# Editing an antibody Fv against a Bacillales alkaline-shock protein

Target, an alkaline-shock protein or possibly one domain of it: MADNIGEIRIADNVVAVVAGVAVEEVSDVSVRSGGLYQDLAKKIQGGMKGINVSILDGRVTIDLRISVRYGVPIHHACNTLQKKVKETVEHITGLFVEAINVRVDTIEL

Starting Fv, heavy and light chains: VH: QVQLVQSGAEVKKPGASVKVSCKASGYTGPIILDHWVRQAPGQGLEWMGTILPSDGKTNYAQKFQGRVSMTRDTSTSTVYMELSSLRYEDTAVYYCARLELDVEIGKHSDIYRDYIYWGQGTLVTVSS VL: QSVLTQPASVSGSPGQSITISCTGTSSEFGNPDDVSWYQQHPGKAPKLMIYEVSKRASGVSSRFSGSKSGNTASLTISGLQAEDEADYYCFSSRDVVVLVFGGGTKLTVL

Structure prediction before any mutation:
């Protein structure tokens, strides 16, 4: 378990970037903005804030903390996001996504 | 739980303004939206608008746009609704209604909770 | 704003069961857990009775039950008592920034 953390963290970063790209493709949601890293993350990769990835035995779990835009049906938006992230990550990385967990932290007016 | 205590009844003349306060106490959920809803005598509920106490952003019903202003004071956990250019038909009980939202959608189970807690109401009478 | 459709009034005798309907569109009632019911006695603020379609709020009598079929939600009150005489509102949780609710139903206990 512990001996895989380093190798998983390298793969975790790749999965997190792919997940970030997928989140940006879903309208009306965004990952929680993280302040100081925001400009750099935008320029290089999708950013790490609001996206937490863990990989165990080839099974990927992705935790997302998001903001949802005003007026959007929240449950539907979360389900759309889950579907998009799972599809994109599995397609690009070949890994099996076991879970996409979404927590709504804010509503954007 | 959450308690919402509103300011007392008011009598106003047409053309005046009224400002109703709503003080919250008790623990609240991670996302809070404070609504204002009024009820004219013998009528149903009418939504007026929403304020997010966390950042003060507002969304007003189109009917009240231009006459309503919602603000908050985070240091006292109080939100305010001000209605200007009062008319006789603005006679109503005005309620603050706090929506607590807790949303987590995941593999094993989903949490979606949106409880509304109501203040006791504030009667505003507009008469000449 | 969107309005859910409720009958203006219903009535029943003590001990009977009554049902109050609330009809929305699929956009208002598209989620399985998206209906709540509030009771309002004269001069009082609304009180939560049922949330997530069928779950009773704390302290609410088991005489109150809720269900939904298609785009129509129902509040059923069994063993009707005089204290149940009140206005009843259904709410949709589709949009939390705008409250969406019905016109209310006056329940009379005869």
């Amino acid at each position: 378990m512990a001996d895989n953390i380093g190798e998983i963290r390298i793969a975790d970063n790749v999965v997190a970037v792919v997940a970030g790209v997928a989140v940006e493709e879903v309208s009306d949601v965004s990952v929680r903005s993280g302040g100081l890293y925001q400009d750099l993350a935008k320029k290089i990769q999708g950013g790490m804030k609001g996206i937490n990835v863990s990989i165990l035995d080839g099974r990927v779990t992705i935790d997302l903390r998001i903001s949802v835009r005003y007026g959007v049906p929240i449950h539907h938006a979360c389900n759309t996001l889950q579907k998009k992230v799972k599809e994109t990550v599995e397609h690009i990385t070949g890994l099996f996504v076991e879970a996409i967990n979404v927590r709504v932290d804010t509503i954007e007016l | 739980q959450v308690q919402l205590v509103q300011s007392g009844a008011e009598v106003k003349k047409p053309g005046a303004s009224v400002k109703v306060s709503c003080k919250a106490s008790g623990y609240t959920g991670p996302i809070i939206l404070d609504h204002w809803v009024r009820q004219a005598p013998g009528q149903g509920l009418e939504w007026m608008g929403t304020i997010l106490p966390s950042d003060g952003k507002t969304n007003y019903a189109q009917k009240f746009q231009g006459r309503v202003s919602m603000t908050r004071d985070t240091s006292t956990s109080t939100v305010y609704m001000e209605l200007s250019s009062l008319r006789y038909e603005d006679t109503a009980v005005y309620y603050c209604a706090r929506l607590e939202l807790d949303v987590e959608i995941g593999k094993h189970s989903d949490i979606y909770r949106d409880y509304i807690y109501w203040g006791q109401g504030t009667l505003v009478t507009v008469s000449s | 704003q969107s309005v859910l459709t409720q009958p203006a009034s219903v009535s029943g005798s003590p001990g009977q069961s009554i049902t109050i309907s609330c009809t929305g569109t699929s956009s208002e009632f598209g989620n399985p857990d998206d209906v709540s019911w509030y009771q309002q006695h004269p001069g009082k603020a609304p009180k939560l009775m049922i949330y997530e379609v069928s779950k009773r709020a704390s302290g609410v009598s088991s005489r109150f039950s809720g269900s939904k079929s298609g785009n129509t939600a129902s509040l059923t009150i069994s063993g009707l008592q005089a204290e149940d005489e009140a206005d009843y509102y259904c709410f949709s949780s589709r949009d939390v920034v705008v409250l969406v609710f019905g016109g209310g139903t006056k329940l009379t206990v005869l």

The site comprises a target strand (A99 to V104), the residues following it through L109, a loop (Y70 to P73) and a helix (I74 to Q82). Heavy CDR-H3 lies along the strand, with heavy V103 and I105 forming backbone hydrogen bonds to target V104 and V102. CDR-H1, CDR-H2 and light CDR-L3 meet the rest of the site. Residues are numbered sequentially along each chain, not by an antibody scheme.

All structures and effects on binding are model predictions, untested at the bench. Each candidate is built on and compared with the reference, meaning the best design up to that point.

## 1. Heavy E104Y

Heavy E104, in CDR-H3, forms a salt bridge with target R103. The E104Y change is predicted to help binding, and this candidate becomes the reference.

The tyrosine packs against target N101 and R103. An aromatic ring can cover the side chains projecting from a strand, which probably repays the lost ion pair, especially as heavy D102 already offers R103 a negative charge.

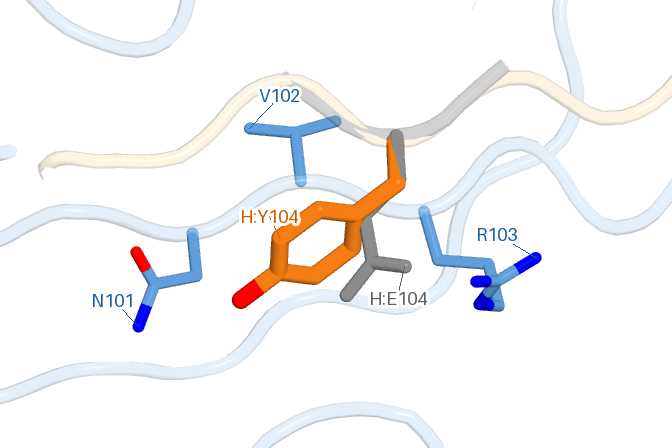
Heavy E104Y beside target N101, V102 and R103, with the old side chain gray, the new one orange and target residues blue. Dashes in these pictures mark polar contacts in a single prediction; the description keeps to bonds found in a majority of the models.

## 2. Heavy D102G/Y104W/K107T/Y112F

All four positions lie in CDR-H3. Heavy D102 pairs with target R103, and heavy Y104 covers target N101 and R103. Heavy K107 engages target E98, A99 and N101, including a salt bridge to E98, while heavy Y112 rests on target I74 and H75. The edited binder is predicted to fall far short of the reference.

No reliable binding arrangement emerges. Removing the charges that pair with target R103 and E98 is a plausible cause, but the aromatic edits cannot be excluded.

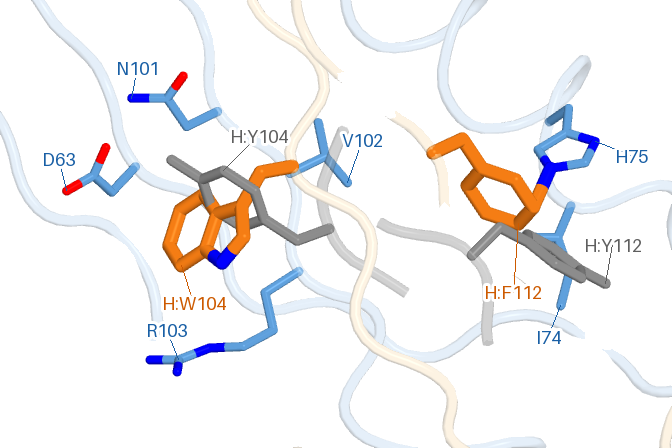
Heavy Y104W and Y112F with target D63, I74, H75, N101, V102 and R103.

## 3. Light V96G

Light V96, in CDR-L3, has no persistent contact with the target. In silico, V96G should leave affinity about the same, so the reference stands.

The glycine makes no lasting contact either, although heavy Y104 now also touches target V102. The valine side chain appears dispensable in this setting.

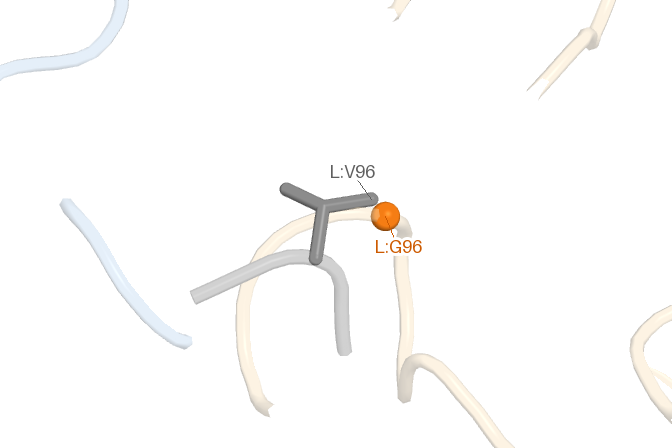
Light V96G, with no target residue near enough to be drawn.

## 4. Light D95Y

Light D95, also in CDR-L3, only grazes target Y70. The D95Y change is predicted to hurt binding and is not kept.

The tyrosine lies against target G71, V72 and P73. This broader contact does not explain the loss, and it shows that covering more surface need not improve a design.

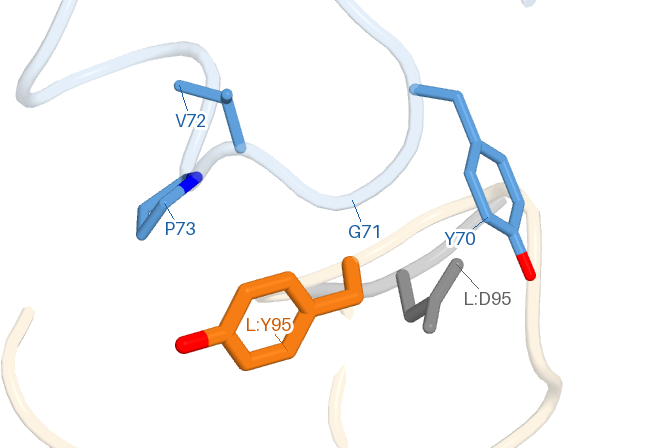
Light D95Y beside target Y70, G71, V72 and P73.

## 5. Heavy L101I

Heavy L101, in CDR-H3, packs against target I107. The binder with L101I greatly underperforms the reference in the model and is discarded.

The isoleucine hardly reaches target I107, and contact with target H75 passes from heavy Y112 to heavy I105. Isoleucine is as hydrophobic as leucine but branches closer to the backbone, so the loss probably reflects a need for leucine's particular shape.

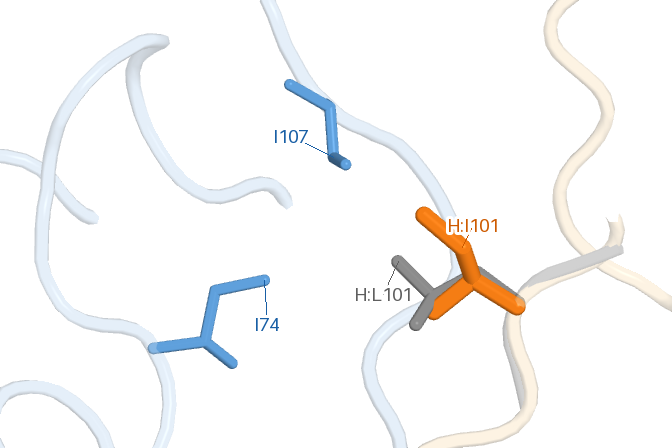
Heavy L101I with target I74 and I107.

## 6. Heavy L101M/V103F/Y104F and light R94Y

Heavy L101 meets target I107, heavy V103 packs on target I74 and V104, and heavy Y104 covers target N101 and R103. Light R94, in CDR-L3, leans on target P73. In silico, these edits should lower affinity, and the reference is retained.

Heavy F103 preserves the valine's packing and backbone bond, heavy F104 extends to target V102, and light Y94 stays on target P73. Heavy M101, however, only brushes target I107. Heavy I105 also loses its backbone hydrogen bond to target Q82, and heavy Y112 leaves target I74. The weakened I107 contact echoes candidate 5, though no edit is isolated here.

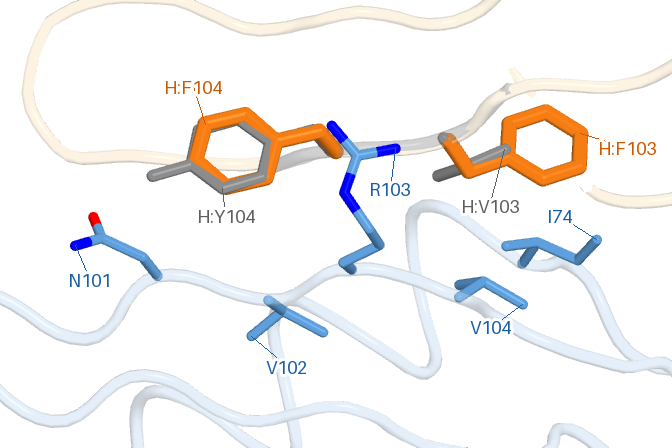
Heavy V103F and Y104F with target I74, N101, V102, R103 and V104.

## 7. Heavy N59W/I105A and light R94K/D95S

Heavy N59, in CDR-H2, hydrogen-bonds to target Y70. Heavy I105 packs on target C78 and bonds through its backbone to Q82 and V102. Light R94 touches target P73, and light D95 grazes target Y70. The combined change is predicted to hurt binding severely and is dropped.

Heavy A105 keeps the backbone bonds but no longer reaches target C78. Heavy W59 trades its hydrogen bond for packing on target Y70 and L109, while heavy L52 and light V97 lose L109. Light K94 makes only glancing contact, and light S95 meets target G71. Both the lost hydrophobic packing against the helix and crowding by tryptophan could contribute.

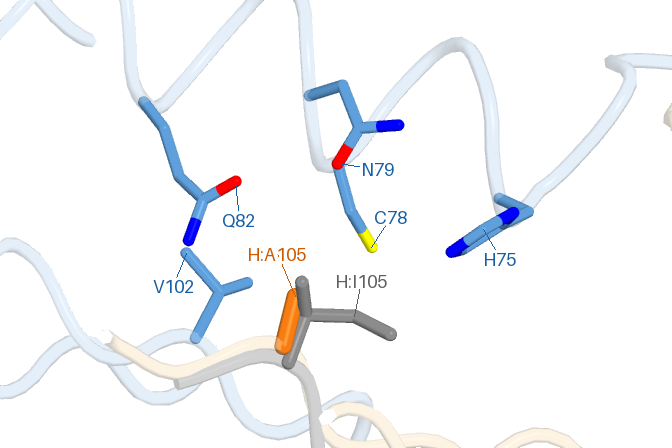
Heavy I105A with target H75, C78, N79, Q82 and V102.

## 8. Heavy D34Y/L52D/D102E/I116V

Heavy D34 (CDR-H1) and I116 (CDR-H3) have no stable target contacts. Heavy L52 (CDR-H2) packs on target L109, and heavy D102 pairs with target R103. This binder is expected to perform much worse than the reference, which stays in place.

The model cannot position it with confidence, leaving no contacts to interpret. A carboxylate beside target L109 or a bulky ring at heavy 34 might be disruptive, but the effects cannot be separated.

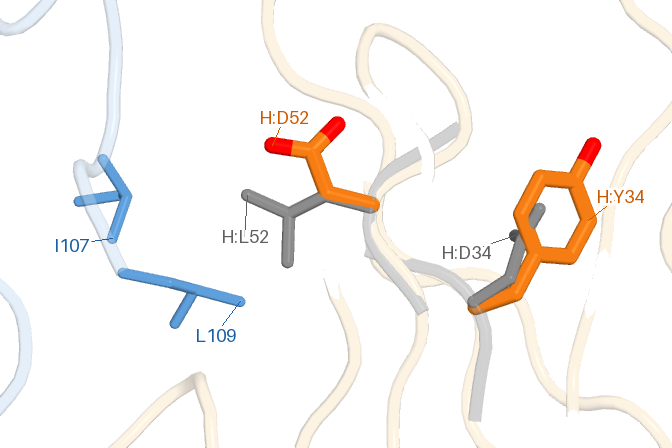
Heavy L52D and D34Y, laid onto the earlier design's pose, with target I107 and L109.

## 9. Heavy I31A

Heavy I31, in CDR-H1, lies across target V104, D105 and T106. In silico, I31A should lower affinity, and isoleucine is kept.

The alanine only skims target V104 and D105. A methyl group is probably too small to cover this stretch, and new packing of light V96 on target I107 does not make up the difference.

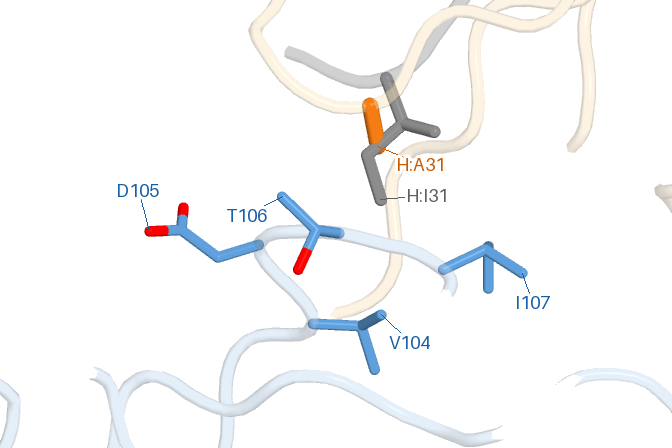
Heavy I31A with target V104, D105, T106 and I107.

## 10. Light R94G

Light R94 rests against target P73. The R94G change is predicted to be roughly neutral for binding and is not carried forward.

The glycine has no lasting target contact, and light N31 loses target H75. The arginine therefore seems to contribute little overall. Target H75 again passes from heavy Y112 to heavy I105, suggesting that this exchange does not account for the loss in candidate 5.

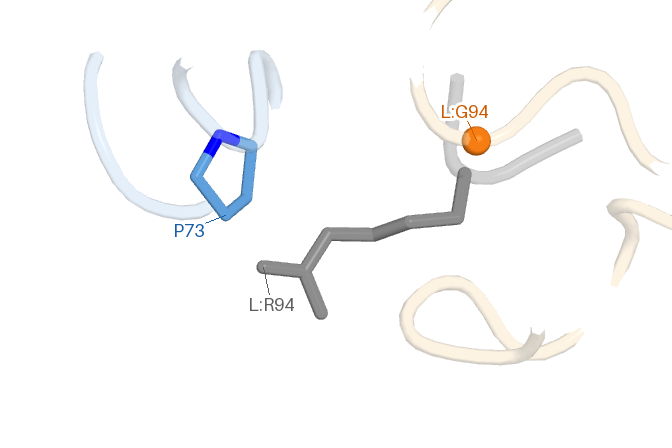
Light R94G beside target P73.

## 11. Heavy H108D and light E28G/F29M/R94P

Heavy H108 (CDR-H3) and light E28 and F29 (CDR-L1) make no sustained target contact, whereas light R94 packs on target P73. The edited binder is predicted to outbind the reference and replaces it.

Light P94 keeps the P73 contact and adds a backbone hydrogen bond with target I74. Light V96 also gains target I74, and heavy I105 gains target H75. Proline restricts the backbone and may hold its carbonyl ready to accept that bond. The other edited residues still lack steady contacts, but they may act indirectly, so the gain belongs to the set.

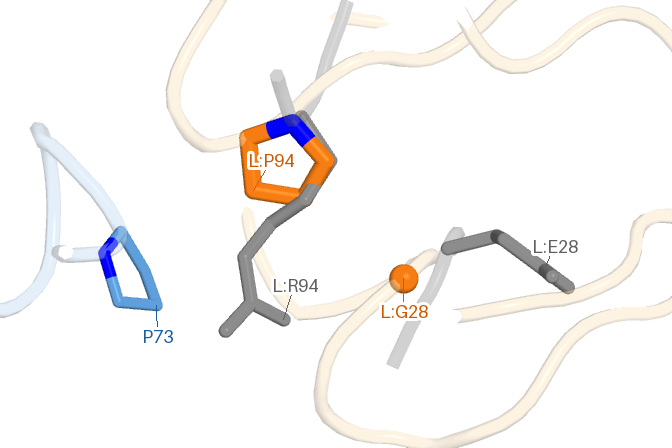
Light R94P and E28G with target P73.

## 12. Heavy D34I

Heavy D34 does not consistently touch the target. In silico, D34I should reduce affinity, so the reference is unchanged.

The isoleucine makes no steady contact either, yet CDR-L3 loosens: light P94, V96 and V97 lose their packing on target P73, I74 and L109, respectively. The aspartate may help organize the binding loops from within the Fv.

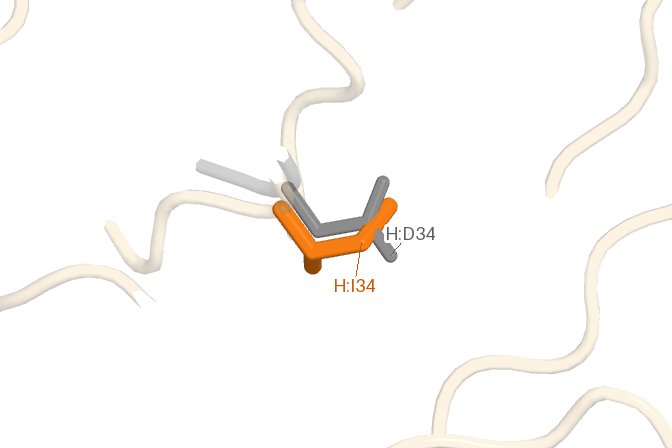
Heavy D34I, with no target residue close enough to appear.

## 13. Heavy G29A/L52S/D102E and light V96G

Heavy G29, in CDR-H1, has no regular target contact. Heavy L52 meets target L109, heavy D102 pairs with target R103, and light V96 now packs on target I74 and I107. The combined change is predicted to help binding, making this the new reference.

Heavy S52 still touches target L109, heavy E102 preserves the salt bridge, and heavy A29 makes no steady contact. Light G96 only grazes target I74, while light D95 gains a hydrogen bond to the backbone of target G71. Removing the valine may let CDR-L3 settle against the target loop, although V96G alone was neutral on an earlier reference. D102E is evidently tolerated here, despite its presence in candidate 8.

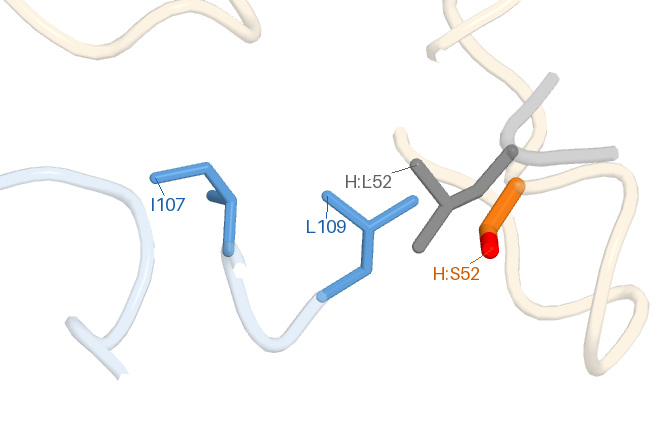
Heavy L52S with target I107 and L109.

## 14. Heavy S52Y/L101S and light D34P/P94G

Heavy S52 touches target L109, and heavy L101 packs on target I107. Light D34, in CDR-L1, has no steady contact, while light P94 packs on target P73 and bonds to the I74 backbone. The edited binder is predicted to trail the reference by a wide margin and is set aside.

No dependable model of the complex results. Losing the leucine at heavy 101 is a likely contributor given candidate 5, but added bulk at heavy 52 and altered flexibility in the light loops may also matter.

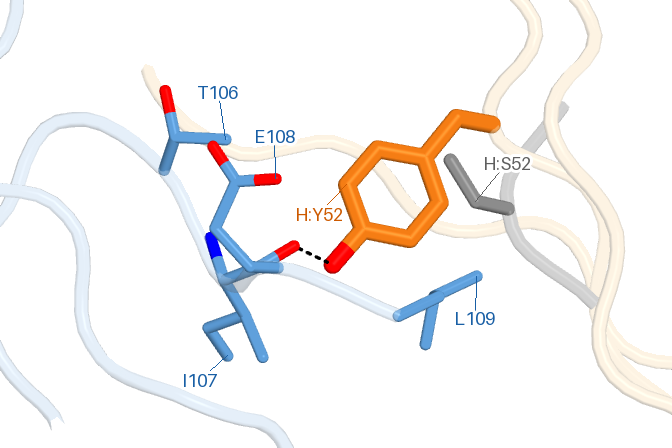
Heavy S52Y with target T106, I107, E108 and L109.

## Final design

Candidate 13 is the best overall, with a confidently modelled interface and predicted binding far better than the start. It carries heavy G29A/L52S/D102E/E104Y/H108D and light E28G/F29M/R94P/V96G.

Final Fv: VH: QVQLVQSGAEVKKPGASVKVSCKASGYTAPIILDHWVRQAPGQGLEWMGTISPSDGKTNYAQKFQGRVSMTRDTSTSTVYMELSSLRYEDTAVYYCARLELEVYIGKDSDIYRDYIYWGQGTLVTVSS VL: QSVLTQPASVSGSPGQSITISCTGTSSGMGNPDDVSWYQQHPGKAPKLMIYEVSKRASGVSSRFSGSKSGNTASLTISGLQAEDEADYYCFSSPDGVVLVFGGGTKLTVL

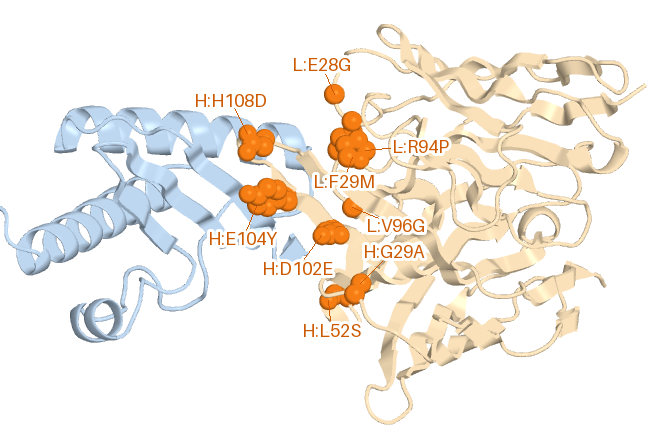
The final complex, with the target pale blue, the binder pale orange and side chains that differ from the start as orange spheres.

## What the target wants from a binder

The predictions favor a CDR-H3 that pairs with the target strand through the backbones of heavy V103 and I105, whose hydrophobic side chains meet target I74, H75 and C78. Along that strand, they favor tyrosine at heavy 104 over target N101 and R103, an acid at heavy 102 for R103, and lysine at heavy 107 for target E98. The charged pairs are supported only by their persistence and by combined edits.

Around target V104 to I107, the model prefers hydrophobic side chains of the right size and shape: isoleucine at heavy 31 and leucine at heavy 101. At the target loop, the best design uses light P94 and D95 to hydrogen-bond with the backbone of I74 and G71, with light V97 covering target Y70 and L109. Heavy 52 and light 96 can be small.

The predictions argue against shortening heavy I31, reshaping heavy L101, placing tyrosine at light 95, or making heavy D34 hydrophobic, even though that residue has no steady contact with the target.